# Minibinder design against a bacterial pterin diphosphokinase

The target is bacterial 2-amino-4-hydroxy-6-hydroxymethyldihydropteridine diphosphokinase.

Target sequence: MPREHTAFIALGTNLGDREANLQAARAALRQVVWLTGVSPIYETTPWGYTDQPPFLNQVVMGLTTLPPRDLLAFLKATERRLGRQPTFRYGPREIDLDLLFYDQAVITTPELTVPHPRLHERAFVLVPLNDLAPHWRHPLLGRTMAELLAQVSRGGVRRL

Starting binder: RKFTAEELVEILAVAYSAYDKAERDFERRYLPGASPEVKEAVEEAFRRIYFGVVDEIVEVWRQ

Modelled complex:
């Protein structure tokens, strides 16, 4: 049996029934990730673009046997499937699934960057990451999630 | 590849649903009264079995 690896995945949505979109995304992730942590859901109001609806954001973590490229392919296929509802014009659309960490791996390819290149700048990612694993260390920056969160403003992020 | 990534997601959804039902039926039938240690061991065994199924399906998709 292949080795199990720890993955952290960010979920985001700002269209349709946002909580239902997150639930559908978590259900899909269980197909390939044994979820060991599910953060609270947060609402994030975009400060620079008042024309966008607010996001709901969540992070999950768990164990997977999929290599990083296969896991990414699964995430992208899931985004397309959940964002396309041909029989329902207001059904779930626009779900974002981002791979944040895969063990302590550092991967830099045109298709995949792990750790996610912007996670350390984003309160809406760091807040739920801190809920799940405050002591998890960023393999490039050498800082924990708690330390990274202390370096950013939390304005606009509220727990649902 | 033998099928698309979207078809992979659909196949895995069916596999997971069947597997989850079987695991719940087993737990309901055989685990009432079992110790926490036995329940944990059964959970790990089911996880390993399911990941074995996932790995086989993904291997076919890779080809």
């Amino acid at each position: 049996m292949p080795r199990e690896h720890t993955a952290f995945i960010a979920l985001g949505t700002n269209l349709g029934d946002r909580e239902a979109n997150l639930q559908a995304a978590r259900a899909a992730l269980r197909q390939v990730v044994w979820l060991t942590g599910v953060s609270p859901i947060y609402e994030t109001t975009p400060w620079g673009y008042t024309d966008q609806p607010p996001f709901l954001n969540q992070v999950v973590m768990g164990l997977t046997t999929l290599p990083p490229r296969d896991l990414l392919a699964f995430l992208k296929a899931t985004e397309r499937r959940l964002g396309r509802q041909p029989t329902f014009r207001y059904g779930p659309r626009e779900i974002d699934l981002d791979l944040l960490f895969y063990d302590q791996a550092v991967i830099t390819t045109p298709e995949l960057t792990v750790p996610h290149p912007r996670l350390h700048e984003r309160a809406f990612v760091l807040v739920p990451l801190n809920d799940l694993a405050p002591h998890w260390r960023h393999p490039l920056l050498g800082r924990t999630m708690a330390e990274l969160l202390a370096q950013v403003s939390r304005g606009g992020v509220r727990r649902l | 590849r033998k099928f698309t990534a979207e078809e992979l997601v659909e196949i895995l959804a069916v596999a997971y649903s069947a597997y989850d039902k079987a695991e719940r039926d087993f737990e309901r039938r055989y685990l009432p009264g079992a110790s926490p240690e036995v329940k944990e061991a059964v959970e790990e065994a089911f996880r390993r079995i399911y990941f074995g199924v996932v790995d086989e399906i993904v291997e076919v998709w890779r080809q």

Every structure and binding outcome here is a computed prediction, and none is a measurement.

Variant 1. L12I/E43V/V54G gives a large loss in predicted affinity against the starting design, which stays the best so far. In that design, Leu12 on the binder's first helix rests against target Gln31 and Phe74. On the second helix, Glu43 lies against target Trp34, and Val54 grazes target Gln31, Val32 and Leu66. The variant has no reliable modelled pose, so its new contacts are unknown. Isoleucine branches closer to the backbone than leucine, and glycine removes a side chain while loosening a helix. Either could disturb the nonpolar packing, but the three effects cannot be separated.

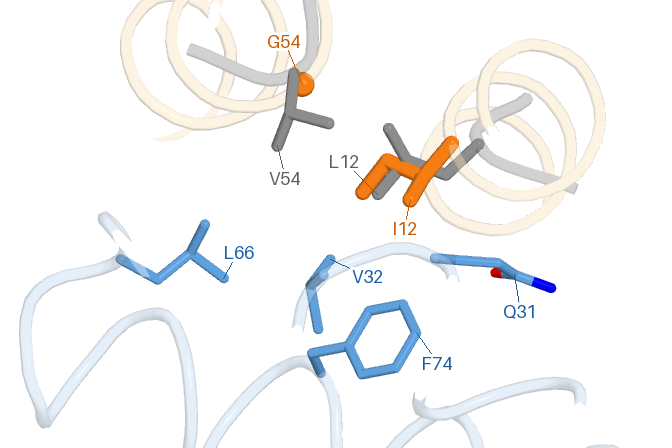
L12I and V54G, with the variant laid onto the earlier pose near target Gln31, Val32, Leu66 and Phe74; old side chains are gray, new ones orange and target residues blue. Only one of the repeated predictions is pictured each time, with dashes for its possible hydrogen bonds; only those that persist from model to model count as bonds in the text.

Variant 2. Here is what E6D/E7R/D55N does to the binder: it raises predicted affinity, and the variant becomes the best design so far. On the first helix, the shorter Asp6 keeps the salt bridges that Glu6 makes with target Arg80 and Arg84, while position 7 has no stable contact as either residue. On the second helix, Asn55 sits against target Pro2 and hydrogen-bonds to Thr65, just as Asp55 does. Binder Val9 loses its contact with target Arg81. The contacts do not explain the gain.

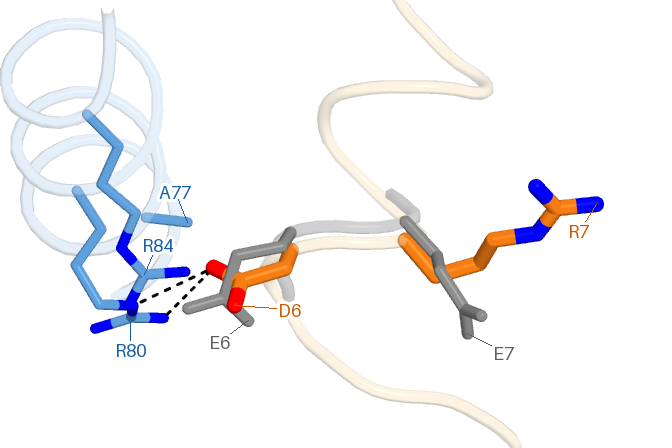
E6D and E7R, shown with target Ala77, Arg80 and Arg84.

Variant 3. R1H/K21R is predicted to strengthen binding, and both mutations carry forward. Arg1, in the loop at the start of the binder, only brushes target Asp70, and His1 has no lasting contact. Position 21 on the first helix stays clear of the target as lysine or arginine. No new interaction accounts for the improvement.

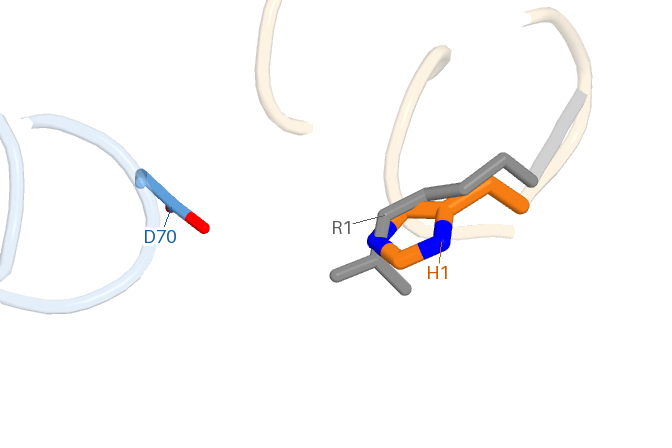
R1H, shown with target Asp70.

Variant 4. Predicted binding after R24K/E43Q/A45E/G52R is stronger, making this the best design so far. Position 24 on the first helix and position 45 on the second have no stable contact before or after. Gln43 gives up the contact of Glu43 with target Trp34, so that contact appears dispensable. Arg52 just reaches target Pro2, where glycine reaches nothing. Elsewhere, binder Phe51 gains packing against target Val33, and binder Val58 against Leu66. Replacing a glycine may steady the second helix and help seat these nonpolar side chains, though no single mutation can be credited.

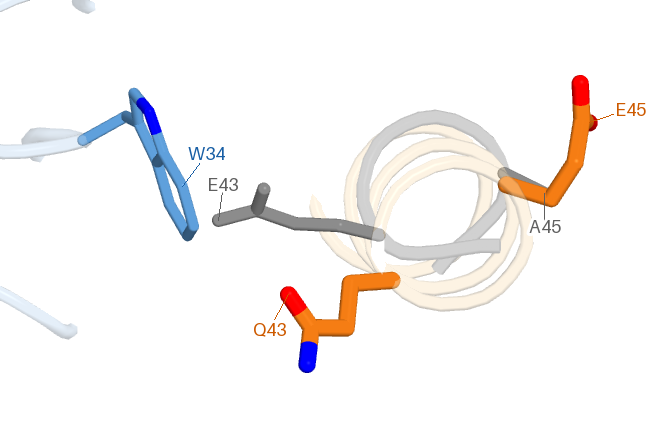
E43Q and A45E, shown with target Trp34.

Variant 5. V38E leaves predicted affinity about level and is not kept. Position 38 on the binder's second helix has no persistent target contact as valine or glutamate, which probably explains why it tolerates a charge. Binder Phe51 loses its contacts with target Val32 and Val33 at no apparent cost.

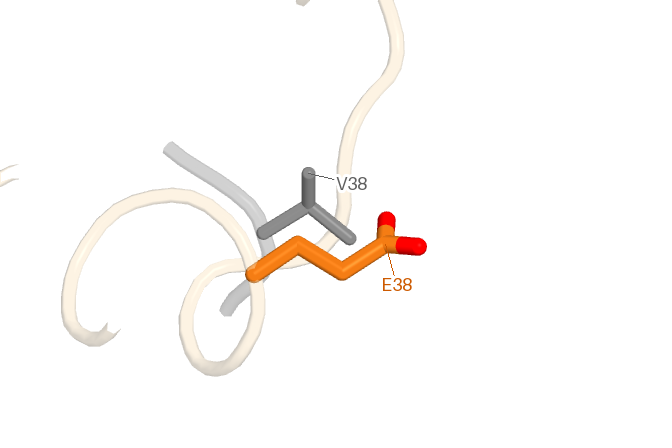
V38E, with no target residue near enough to be drawn.

Variant 6. A13L/Y19H/V54I sharply lowers predicted affinity, so variant 4 remains the best so far. On the first helix, Ala13 only grazes target Gln31, whereas Leu13 presses against Gln31 and Arg81. His19 loses the faint contact of Tyr19 with target Trp34. On the second helix, Ile54 settles against target Val32, replacing the light touches of Val54 on Gln31, Val32 and Leu66. Binder Val9 regains target Arg81, and Phe51 trades Val32 and Val33 for Glu4. Closer contact does not pay here. The larger residues at 13 and 54 may crowd the fit, although losing Tyr19 could also matter.

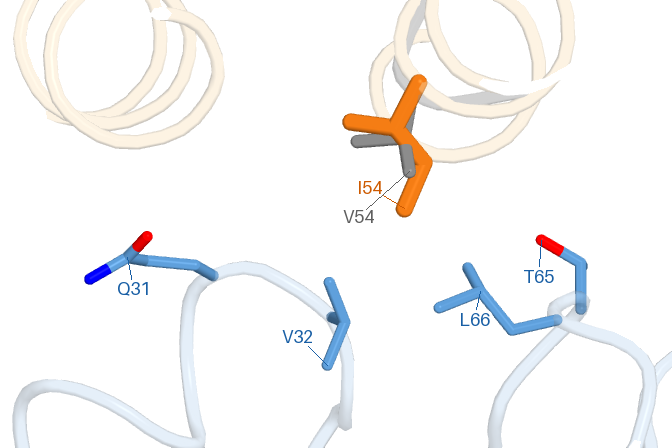
V54I, shown with target Gln31, Val32, Thr65 and Leu66.

Variant 7. Y16N/V58L is predicted to weaken binding greatly and is dropped. In the best design so far, Tyr16 on the first helix lies against Arg30 and Gln31 of a target helix, and Val58 on the second lies against target Leu66 and Asp70. The variant cannot be placed on the target with confidence. An aromatic ring offers a broad face to the methylene groups of arginine and glutamine, which the small, polar asparagine cannot match. Leucine may also be too long for the space at 58.

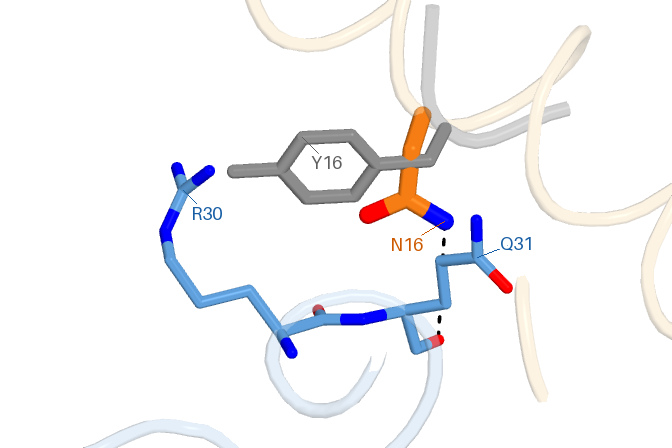
Y16N, shown with target Arg30 and Gln31.

Variant 8. Predicted binding after A5S/Y30F/N55E/W61Y is far weaker, and none of these mutations is kept. Beforehand, Ala5 on the first helix lightly touches target Ala73, Ala77 and Arg80, while binder Tyr30 has no stable contact. On the second helix, Asn55 rests on target Pro2, and Trp61 covers target Asp70 and Ala73. No dependable pose emerges for the variant. Tyrosine would cover less of that helical surface than tryptophan, and serine would bring a hydroxyl beside two target alanines. Both are plausible costs, but neither is tested alone.

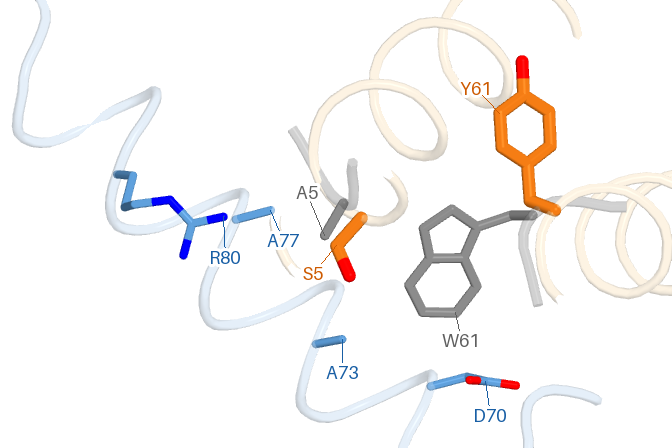
A5S and W61Y, shown with target Asp70, Ala73, Ala77 and Arg80.

Variant 9. H1R/D6E/K24R/N55D brings a loss in predicted affinity, leaving variant 4 in place. All four mutations restore starting residues. Binder positions 1 and 24 have no stable contact either way, and Glu6 keeps the salt bridge of Asp6 with target Arg80. Asp55 keeps the contact with target Pro2 and adds a hydrogen bond to Thr65, which Asn55 no longer makes in the best design so far. The contacts do not explain the loss, and an extra hydrogen bond evidently does not guarantee a better prediction.

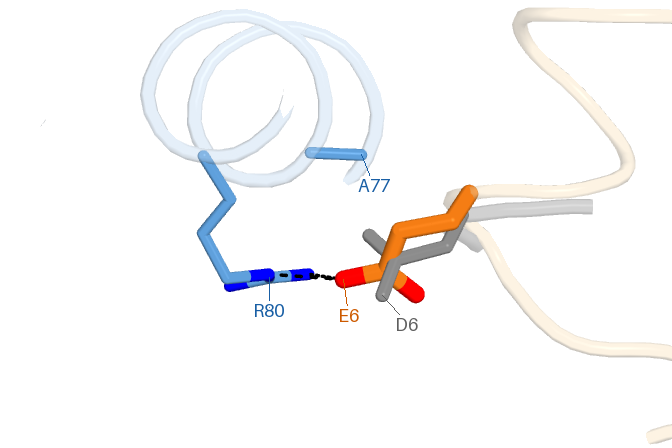
D6E, shown with target Ala77 and Arg80.

Variant 10. A5V/L12E/Y16I/R62M lowers predicted affinity by a wide margin and is set aside. Along the first helix, it replaces Ala5 near target Ala73, Ala77 and Arg80, Leu12 against target Phe74, and Tyr16 against target Arg30 and Gln31. At the end of the second helix, it replaces Arg62, which forms a salt bridge with target Asp70. The modelled pose is too uncertain to read. Glutamate would put a charge against a phenyl ring, isoleucine lacks the flat face of tyrosine, and methionine cannot form a salt bridge, so several causes are likely.

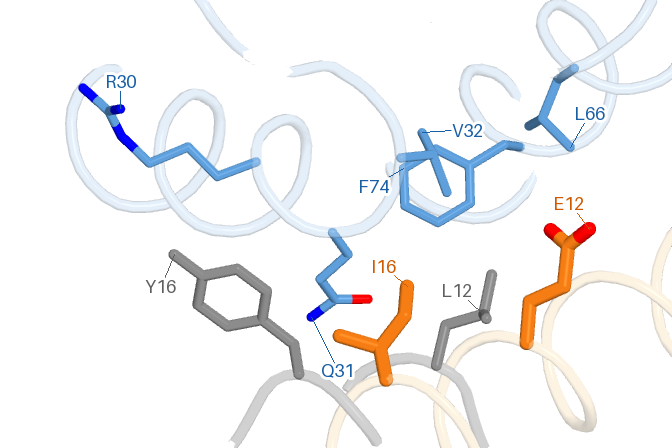
L12E and Y16I, shown with target Arg30, Gln31, Val32, Leu66 and Phe74.

Variant 11. Y16E/R47K is predicted to weaken binding severely, and the best design so far is unchanged. Binder Tyr16 is again removed from target Arg30 and Gln31. Arg47, on the second helix, forms a salt bridge with target Glu4 and lies against Trp34 on a target strand. The variant has no trustworthy pose. Glutamate could in principle pair with Arg30, but it supplies no ring. Lysine keeps the positive charge but lacks the flat guanidinium group that suits a tryptophan neighbour. Either change could be responsible.

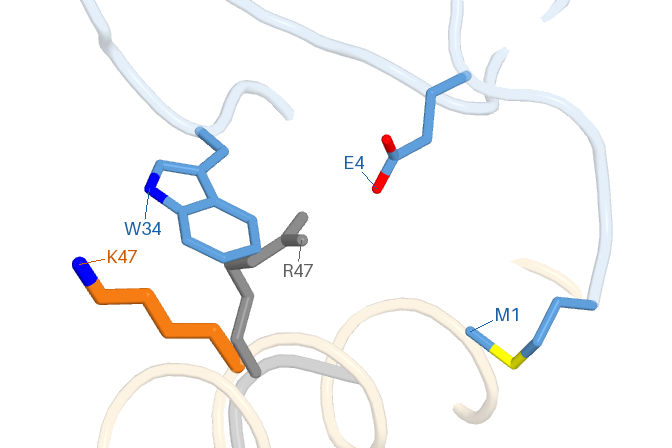
R47K, shown with target Met1, Glu4 and Trp34.

Variant 12. Predicted binding after E23R is stronger, and this becomes the best design so far. Position 23 on the binder's first helix has no stable target contact as either residue. Binder Phe51 gains target Glu4 and loses Val32 and Val33, but the same shift occurs in variant 6, so it is a poor explanation. The gain belongs to this one mutation and is presumably indirect, perhaps through the binder's overall charge or the interactions between its helices.

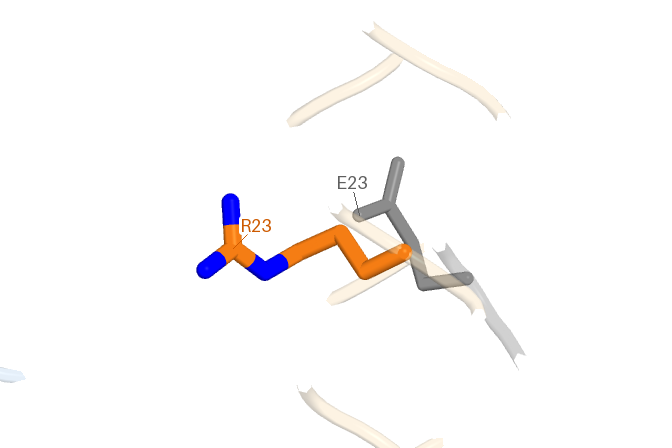
E23R, with no target residue near enough to be drawn.

Variant 13. A13P/Y16Q gives a large loss in predicted affinity against variant 12 and is discarded. On the first helix, Pro13 sits more firmly on target Gln31 than Ala13 does. Gln16 hydrogen-bonds to the backbone of Gln31 but loses the tyrosine's packing on Arg30 and Gln31. Binder Leu12 moves from target Phe74 to Gln31, Leu8 takes up Phe74, and Ala5 closes on Ala73. Binder Trp61 loses both Asp70 and Ala73. Proline tends to bend a helix, and this, the missing ring or both may shift the binder out of position.

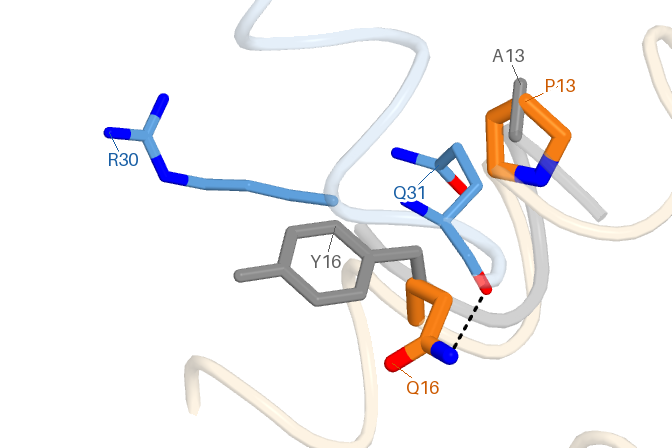
A13P and Y16Q, shown with target Arg30 and Gln31.

Variant 14. A5L/E10F lowers predicted affinity and is not carried forward. Both positions are on the first helix. Leu5 packs against target Ala73 and Ala77, which Ala5 only brushes, and Phe10 loses the slight contact of Glu10 with target Arg81. Meanwhile, binder Val9 loses Ala77 and Trp61 loses Ala73. Leucine seems to take over surface that its neighbours already cover, although the phenylalanine may share the blame.

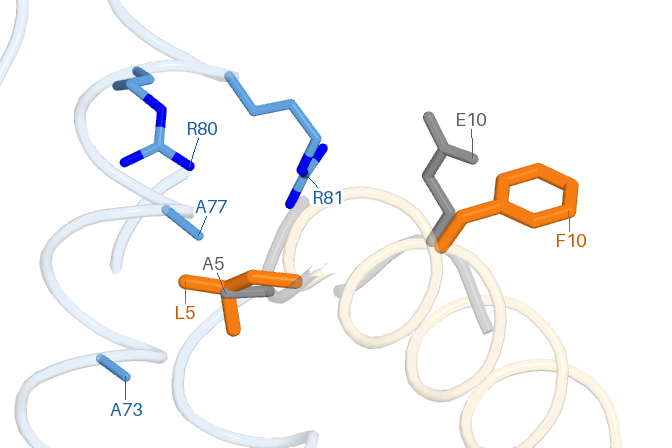
A5L and E10F, shown with target Ala73, Ala77, Arg80 and Arg81.

Variant 15. L12Y is predicted to weaken binding greatly, so variant 12 holds. Binder Leu12 rests on target Phe74, whereas Tyr12 leaves it for Gln31, Val32 and Leu66. Binder Ala5 gains target Ala73 and Leu8 gains Asp70, but Val9 loses Ala77 and Trp61 loses Asp70 and Ala73. This single mutation accounts for the whole loss. Together with the isoleucine and glutamate variants, it suggests a site that needs both the shape and the nonpolar character of leucine.

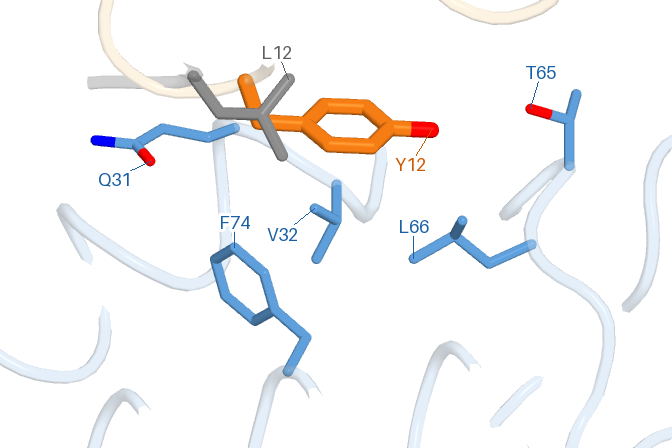
L12Y, shown with target Gln31, Val32, Thr65, Leu66 and Phe74.

Variant 16. Predicted binding after D6E/R52S is about the same, and the variant is not adopted. Binder Glu6 keeps the salt bridge to target Arg80 and adds packing on Ala77. Position 52 just touches target Met1 as either arginine or serine. Unless the two effects cancel, either acid serves at 6 and the long arginine is unnecessary at 52.

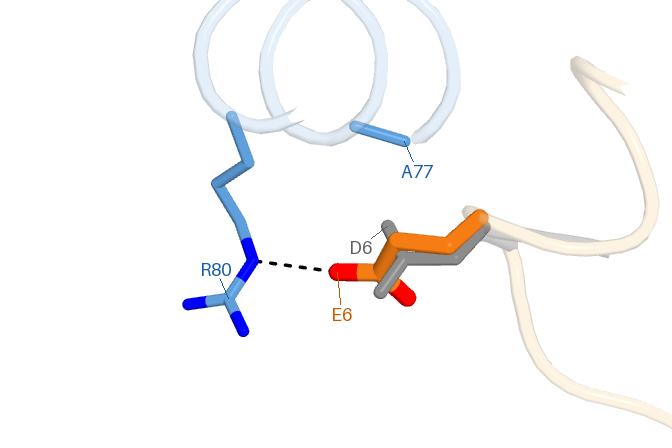
D6E, shown with target Ala77 and Arg80.

The best design overall is variant 12, which carries R1H/E6D/E7R/K21R/E23R/R24K/E43Q/A45E/G52R/D55N. It has a confidently modelled interface and is predicted to bind far better than the starting design.

Final binder: HKFTADRLVEILAVAYSAYDRARKDFERRYLPGASPEVKEAVQEEFRRIYFRVVNEIVEVWRQ

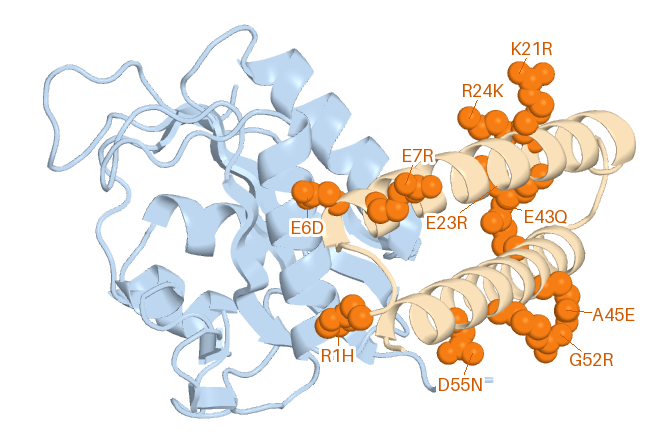
The whole final complex, with the target pale blue, the binder pale orange and the side chains that differ from the start as orange spheres.

The predictions favor a binder that preserves a closely fitted nonpolar and aromatic face. On the first helix, this means Val9 against target Phe74 and Ala77, Leu12 against Phe74, and Tyr16 against Arg30 and Gln31. The evidence is most direct for Leu12. Every variant replacing Tyr16 fares much worse, but each includes another mutation.

On the second helix, the favored design has a compact Val58 against target Leu66 and a broad Trp61 over Asp70 and Ala73. Tyr50 packs against target Gln31 and hydrogen-bonds to its backbone, while Phe51 covers Glu4, Trp34, Leu63, Thr64 and Thr65; neither is varied here. Complementary charges surround this face: an acid at 6 for target Arg80, Arg47 for Glu4 and Arg62 for Asp70.

The predictions lean against extra bulk at 5, 12, 13, 54 and 58, glycine or proline within the contacting helices, and polar replacements at 12 or 16, though most of this evidence comes from combined mutations. They favor leaving the central packing intact and varying polar residues at or beyond its edge, where the predicted gains arise.